# Nanobody substitutions against a Flavobacteriales TNase-like protein

The starting design was a 125-residue nanobody (VHH) modelled against a TNase-like domain-containing protein from Flavobacteriales.

Target: MQYNAKAPYIVEAHWQIEEVLDGDSIIICNRFTGMKKEIRLYGLDAPEVKLNRKMKEDEEKSSLPAQLLLQFGLQSLHFVLSVAPPKTVVTIVTEQENYYDYWNRQLGYVILPGGECLNDLLLINGYAKATQNYYCGRLAEYQAMNRQAQLNSTGIYSFVKSF

Starting design: DVQLVESGGGLVNPGGSLRLSCAASGRIFSGNYMGWFRQAPGKEREFVVAIGRYGSTKDAVSLEGRFTISRDNAKNTVYLQINSLRPEDTAVYYCASTLGSPKGPGPTEDDFDYWGQGTLVTVSS

Predicted structure:
């Protein structure tokens, strides 16, 4: 549902968390229609929760063992579950001109009932890294949040300098 | 892990249609994409189309919309409807699946973790 035809954002209320897939992807369900869709979070990348080809790439890029990266991915997943468990009512904010990722998943900022943004919480608490691969208008702000979490050794950064 | 079995290949006339099926079994996760690739004789395997659990689809632009993917989640089966068949569509068609939510600038062959054995489609000339 578009929020305002002239606004740069499309705002969709009345969704709830159906399933948390990993630290950067969720499935949401419309509270009235029952329609389900996947949301890929803007501007961040969390470690994988499966030993897939992406995990092998991450192992090579980070020089960290896949088993350690998997543990970090599970920490990110558990963090999302702690702040946005299934049935949490959310509002999805999507940039009108940057609506889909490379797999045609809807990109989004996920707004929690208290007004906090899940994307922000992941970066501030050190459970995801900022990335231009999922570009968003707030990317520069997200890069700053990521750097601050690194400097403060927060979350995953309490174990490693980078991932 | 995941096993993929394609069916529905065969010999068809130009201009005809064919529906391929791919049954998936094993441990299947909600974030998986399933897709189709094809390999013509003497050529590299190429991406055709992929679909997410909740209907998001990604097509190869060069196929002019003649290939339609659909998914029956209750049966863990994906279908490839091929319309207006041409002799250049002759190929072995492979079903493939990601393991978990896909990443990066896909879809490419490297994004898919599981592969079927393939089913041959021959379009007479």

All structures and binding outcomes here were predicted, not measured. Numbering is sequential along each chain and follows no antibody scheme.

The binder's Y33 (CDR1) and its P102, P107, D111 and F112 (CDR3) gathered around W103 on a target loop. Binder K103 formed salt bridges with an acidic cluster of target D22, D24, D45 and E48. In CDR2, Y54 lay against target I27 and K36. Each variant was built on and compared with the working design, the best one up to that point.

## Y33→N and T98→N

Y33→N in CDR1 with T98→N in CDR3 was predicted to bind far more weakly. Y33 had rested on target W103 and R105 and hydrogen-bonded to the W103 backbone, while T98 only grazed W103. Losing the aromatic ring may have mattered, but no reliable pose emerged, and neither substitution was tested alone.

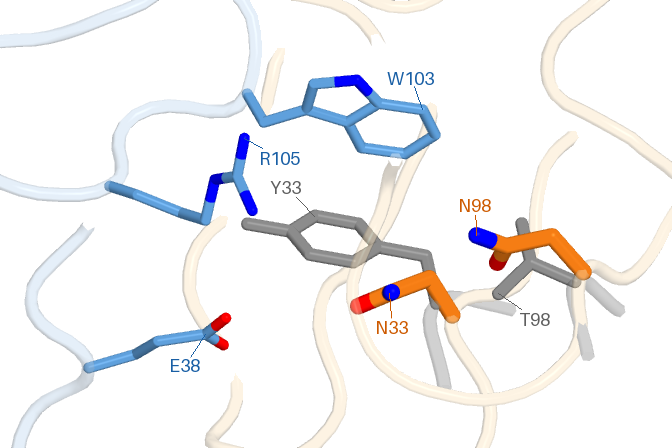
Y33→N and T98→N near target E38, W103 and R105, with old side chains gray, new ones orange and target residues blue. Here and below, any dashes link polar atoms that lie close in one sampled model; only those that persist from model to model count as bonds in the text.

## T98→S and P107→T

The CDR3 pair T98→S and P107→T underperformed badly in silico. Both original residues bordered target W103, with P107 packed against it. Replacing proline can loosen a loop, but the complex was too uncertain to show what had changed.

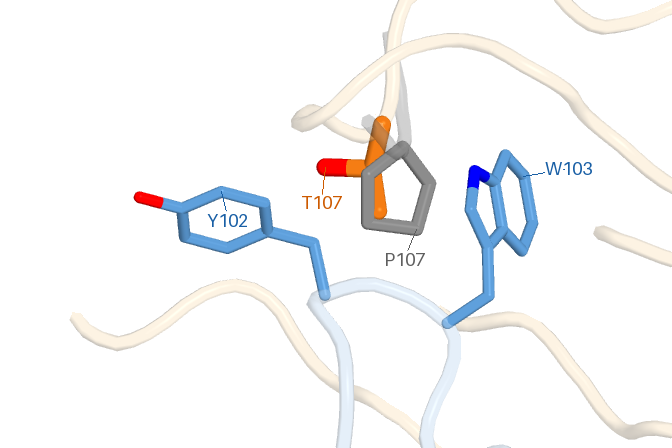
P107→T beside target Y102 and W103.

## P102→V and K103→L

With P102→V and K103→L in CDR3, predicted affinity was much lower. V102 still touched target W103 but lacked proline's backbone hydrogen bond to target R105. L103 touched target K54 and hydrogen-bonded to W103 through its backbone, but could form none of lysine's salt bridges. Leaving the acidic cluster without a positive partner was a plausible cost, though both substitutions may have contributed.

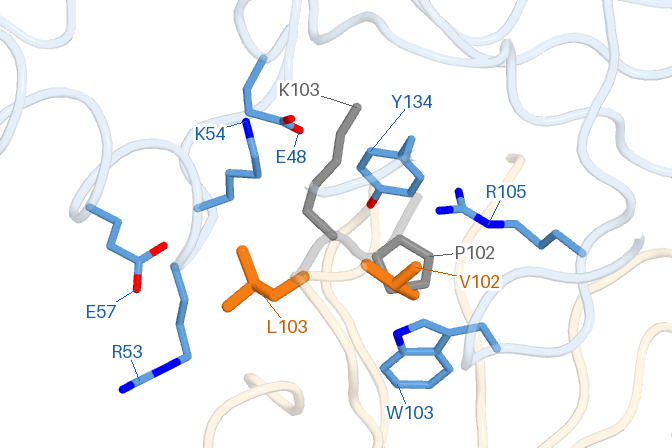
K103→L and P102→V among target residues including E48, K54, W103 and R105.

## S101→H

S101→H in CDR3 left predicted affinity about unchanged. Histidine exchanged serine's hydrogen bond to target E38 for one to S25, and packed against target L21 and S25. Binder D110 lost its salt bridge to target R53. Gains and losses apparently balanced, and serine was retained.

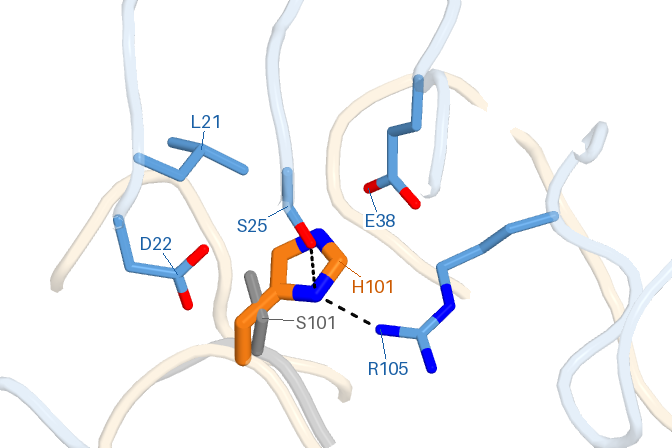
S101→H near target L21, S25 and E38.

## K58→Y

K58→Y in CDR2 was expected to be a much weaker binder. Both side chains only skimmed target Y102 and N104, so local contacts did not explain the drop. CDR1 changed more: F29 left target K50, S30 lost its hydrogen bond to target E19, and Y33 switched its bond from target W103 to E38.

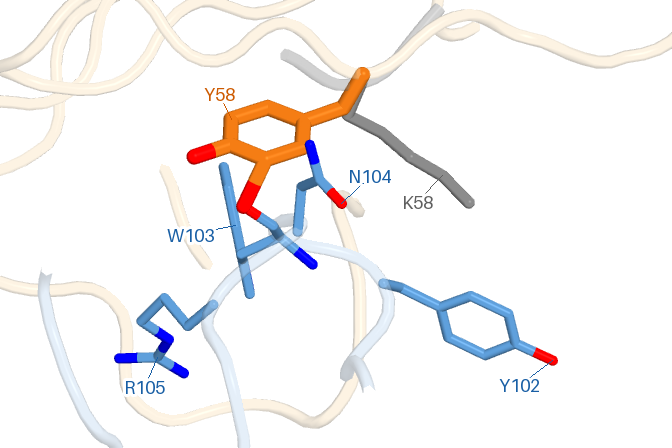
K58→Y beside target Y102, W103 and N104.

## Y33→R and G100→Q

Combining Y33→R in CDR1 with G100→Q in CDR3 was predicted to bind far worse. The model found no dependable pose. Arginine could have been repelled by target R105, which Y33 had touched, or glutamine could have crowded the loop where glycine passed target K50.

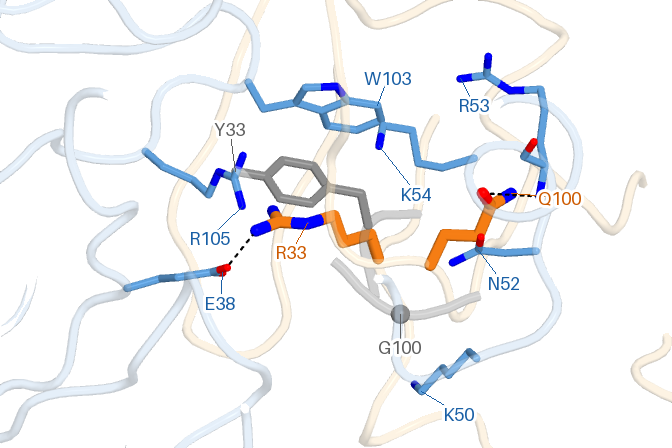
Y33→R and G100→Q with target residues including K50, W103 and R105.

## S30→R and P107→F

S30→R in CDR1 with P107→F in CDR3 underperformed in silico. R30 turned a hydrogen bond with target E19 into a salt bridge, and F107 reached target Y102 as well as W103. However, binder G104 lost its backbone hydrogen bond to target Y134, hinting that the added contacts came at the expense of CDR3's fit.

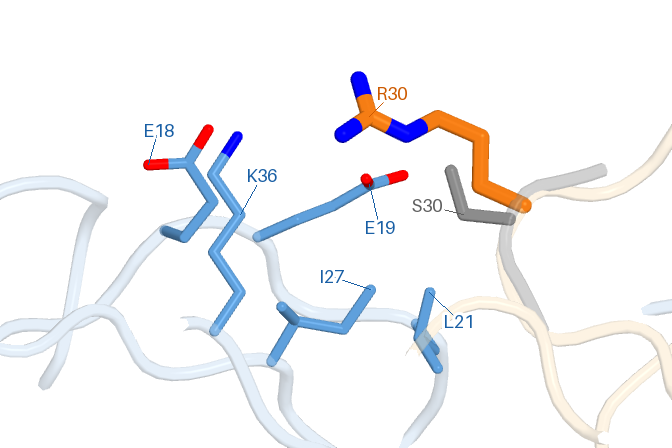
S30→R near target E18, E19 and L21.

## Y33→F and P102→M

Predicted affinity was far lower with Y33→F in CDR1 and P102→M in CDR3. Lacking a hydroxyl, F33 kept the packing but lost the hydrogen bond to target W103. M102 preserved proline's contacts, yet binder L99 and G104 lost backbone bonds to target N52 and W103, respectively. A less rigid CDR3 was one possible cause.

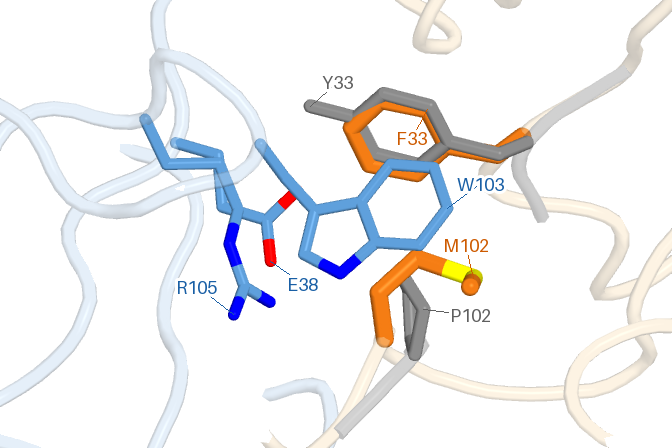
P102→M and Y33→F around target E38, W103 and R105.

## G31→V

G31→V in CDR1 performed about the same in silico. Glycine had brushed target L21, whereas valine made no lasting contact. Binder N32 gained a hydrogen bond to target E38 and binder R53 a salt bridge to E19, perhaps offsetting contacts lost by F29 and S30. The working design stayed as it was.

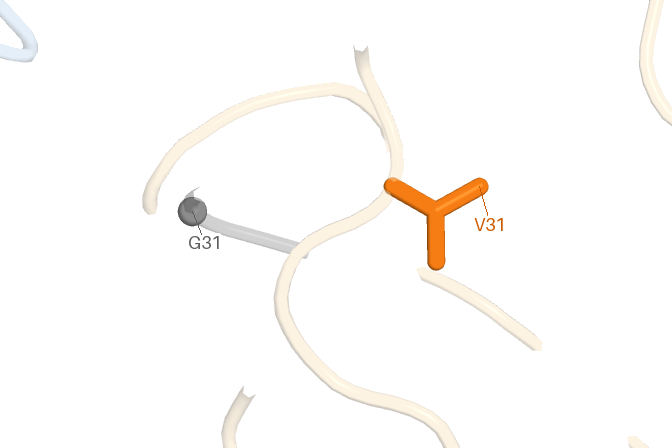
G31→V with the old binder laid onto the new pose and no target residue close enough to draw.

## P105→I

P105→I in CDR3 was predicted to bind more tightly and became the working design. Isoleucine packed against target Y102, as proline had, while binder K103 gained a hydrogen bond to the backbone of target A46. Removing this proline may have let the loop settle better into the acidic cluster.

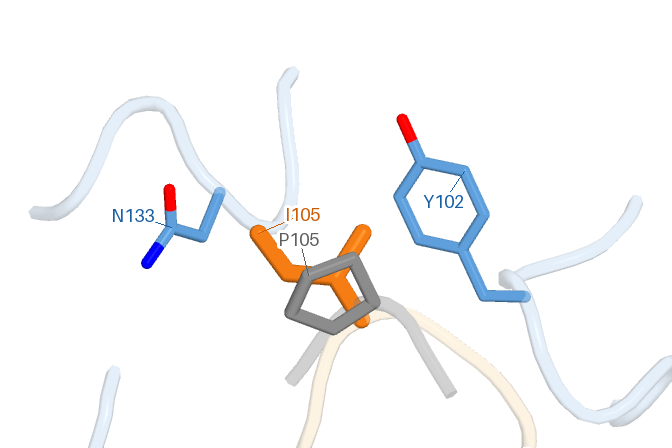
P105→I beside target Y102 and N133.

## I105→R

Changing the same CDR3 position again, I105→R, gave similar predicted affinity. Arginine kept the packing on target Y102 and added a hydrogen bond to it, with no evident benefit. Isoleucine stayed.

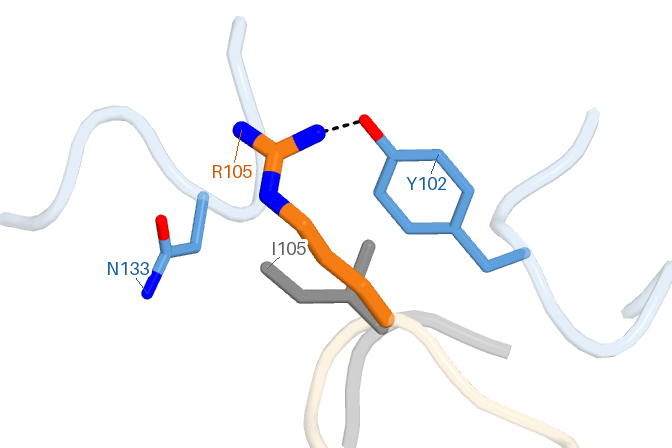
I105→R near target Y102 and N133.

## Y33→H

Y33→H in CDR1 was predicted to bind about equally well and was not kept. The smaller ring still lay against target W103 and R105. It hydrogen-bonded to target E38 instead of the W103 backbone, while binder S101 lost its bonds to E38 and R105. Tyrosine's own hydrogen bond therefore seemed replaceable.

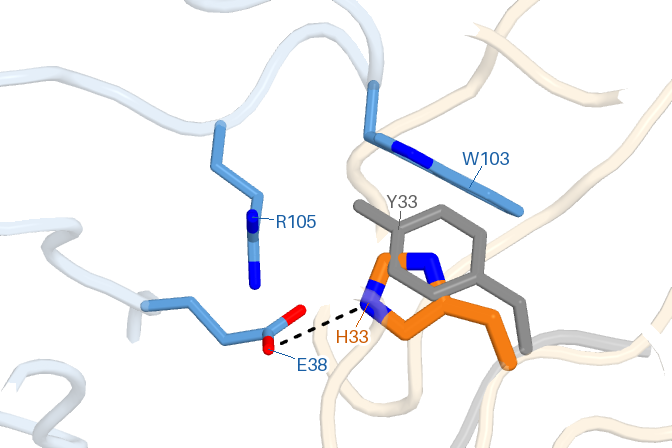
Y33→H among target E38, W103 and R105.

## S101→G

S101→G in CDR3 was predicted to bind worse. In the working design, serine hydrogen-bonded to target E38 and R105, whereas glycine held no stable contact. Since histidine had been tolerated earlier, the position seemed to benefit from a polar side chain able to reach the target.

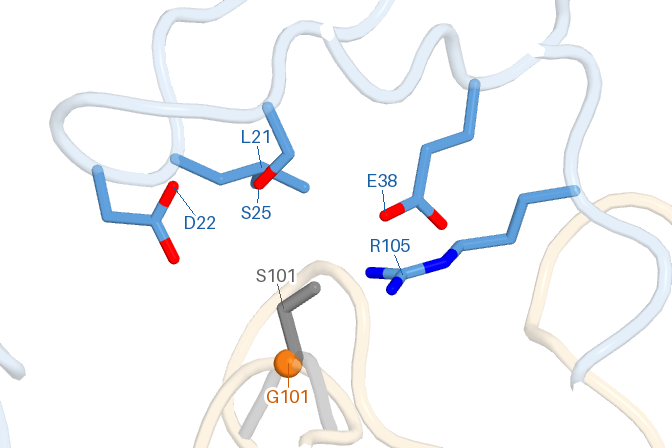
S101→G near target S25, E38 and R105.

## S30→Y and G31→S

The CDR1 pair S30→Y and G31→S was expected to be a far weaker binder. Y30 gave up the hydrogen bond to target E19 and found no replacement, while S31 packed against target L21. The lost bond alone was an unlikely explanation, since G31→V had shed it without a predicted penalty.

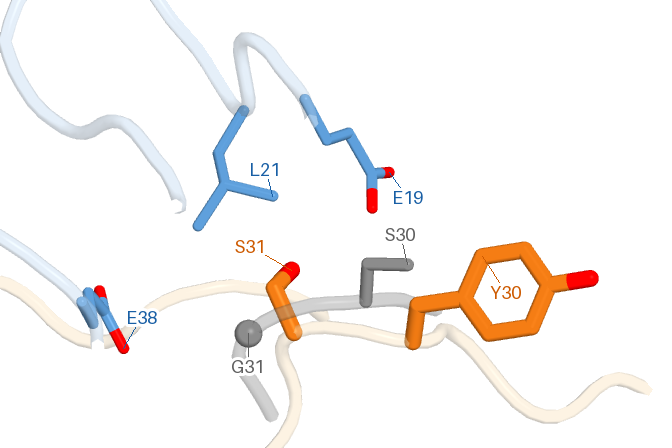
S30→Y and G31→S near target E19, L21 and E38.

## Y33→H and S56→N

Y33→H in CDR1 with S56→N in CDR2 outperformed the working design in silico, and both were carried forward. H33 kept the packing on target W103. Where S56 had by now made only marginal contact, the longer N56 packed against target N104 and R105 and supplied the W103 backbone hydrogen bond that Y33 had provided. Binder A50 and K58 also closed onto W103. Because Y33→H alone had been neutral, the gain probably came from N56 or the pairing.

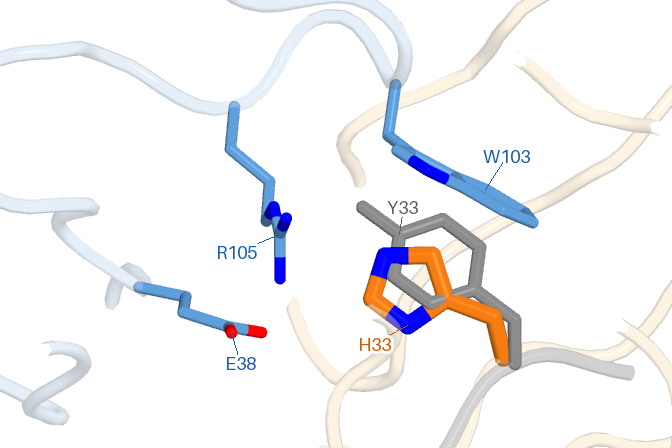
Y33→H beside target E38, W103 and R105.

## I105→R with H33 and N56 present

On this background, I105→R in CDR3 was predicted to bind better and joined the working design. Isoleucine had packed against target Y102 and N133, yet arginine hardly reached Y102. The benefit may have been indirect: binder K103 regained a salt bridge to target D45, L99 a backbone bond to target N52, and D113 packed against target R53, although backbone bonds to target Y134 and W103 were lost. The earlier neutral result suggested that the effect depended on context.

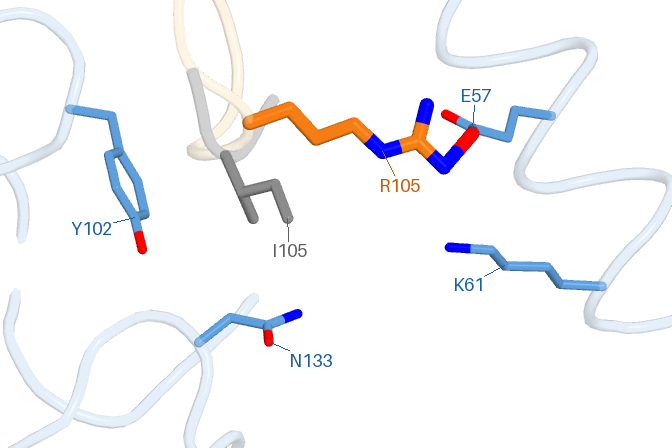
I105→R with target E57, K61, Y102 and N133.

## Y54→F

Y54→F in CDR2 was predicted to bind much more weakly. Phenylalanine still packed against target I27 and K36 and added K37, but binder F29, N56 and K58 lost packing contacts elsewhere. No hydrogen bond had been seen for the tyrosine hydroxyl, so the size of the drop was not well explained.

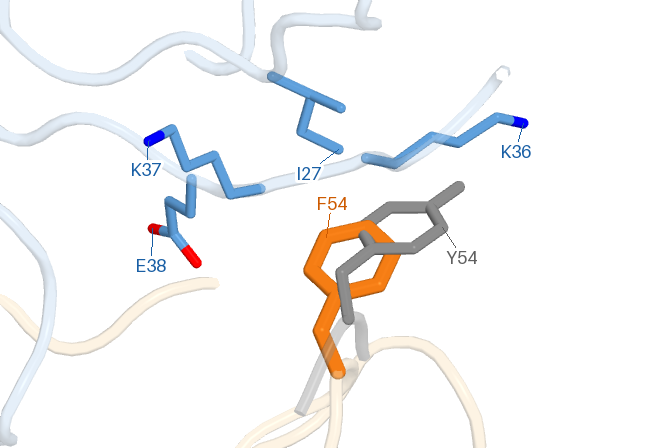
Y54→F against target I27, K36, K37 and E38.

## The resulting design

The best design carried Y33→H, S56→N and P105→R. It had a confidently modelled interface and was predicted to bind far more tightly than the starting design.

Final design: DVQLVESGGGLVNPGGSLRLSCAASGRIFSGNHMGWFRQAPGKEREFVVAIGRYGNTKDAVSLEGRFTISRDNAKNTVYLQINSLRPEDTAVYYCASTLGSPKGRGPTEDDFDYWGQGTLVTVSS

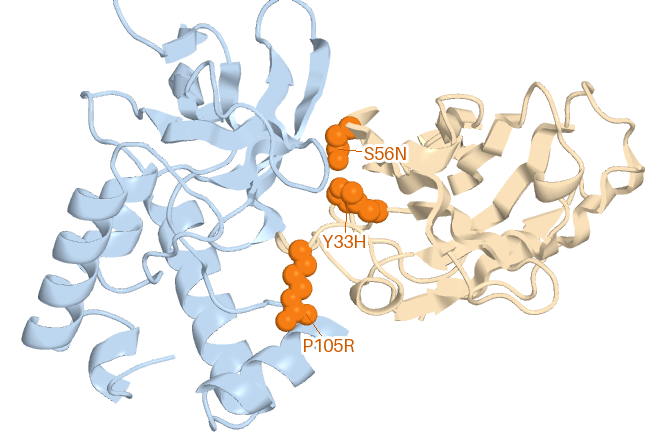
The final complex, with the target pale blue, the binder pale orange and side chains that differ from the start as orange spheres.

## What the predictions favored

The predictions favored enclosing target W103, with a ring at binder position 33, best as histidine paired with N56 to hydrogen-bond the target backbone. They also favored K103 facing the acidic cluster, a hydrogen-bonding side chain at binder 101, and tyrosine at binder 54 against target I27 and K36. Binder D110 and D113 held target R53 throughout the accepted designs. At binder 105, isoleucine beat proline, and arginine did better still once H33 and N56 were present.

The substitutions to avoid, by these predictions, were K58→Y, Y54→F and S101→G. Replacing binder S30, P102, K103 or P107 also looked risky, though these were only changed in pairs. An added local contact was a poor guide on its own, so the fit of the neighbouring loops was worth checking after every substitution.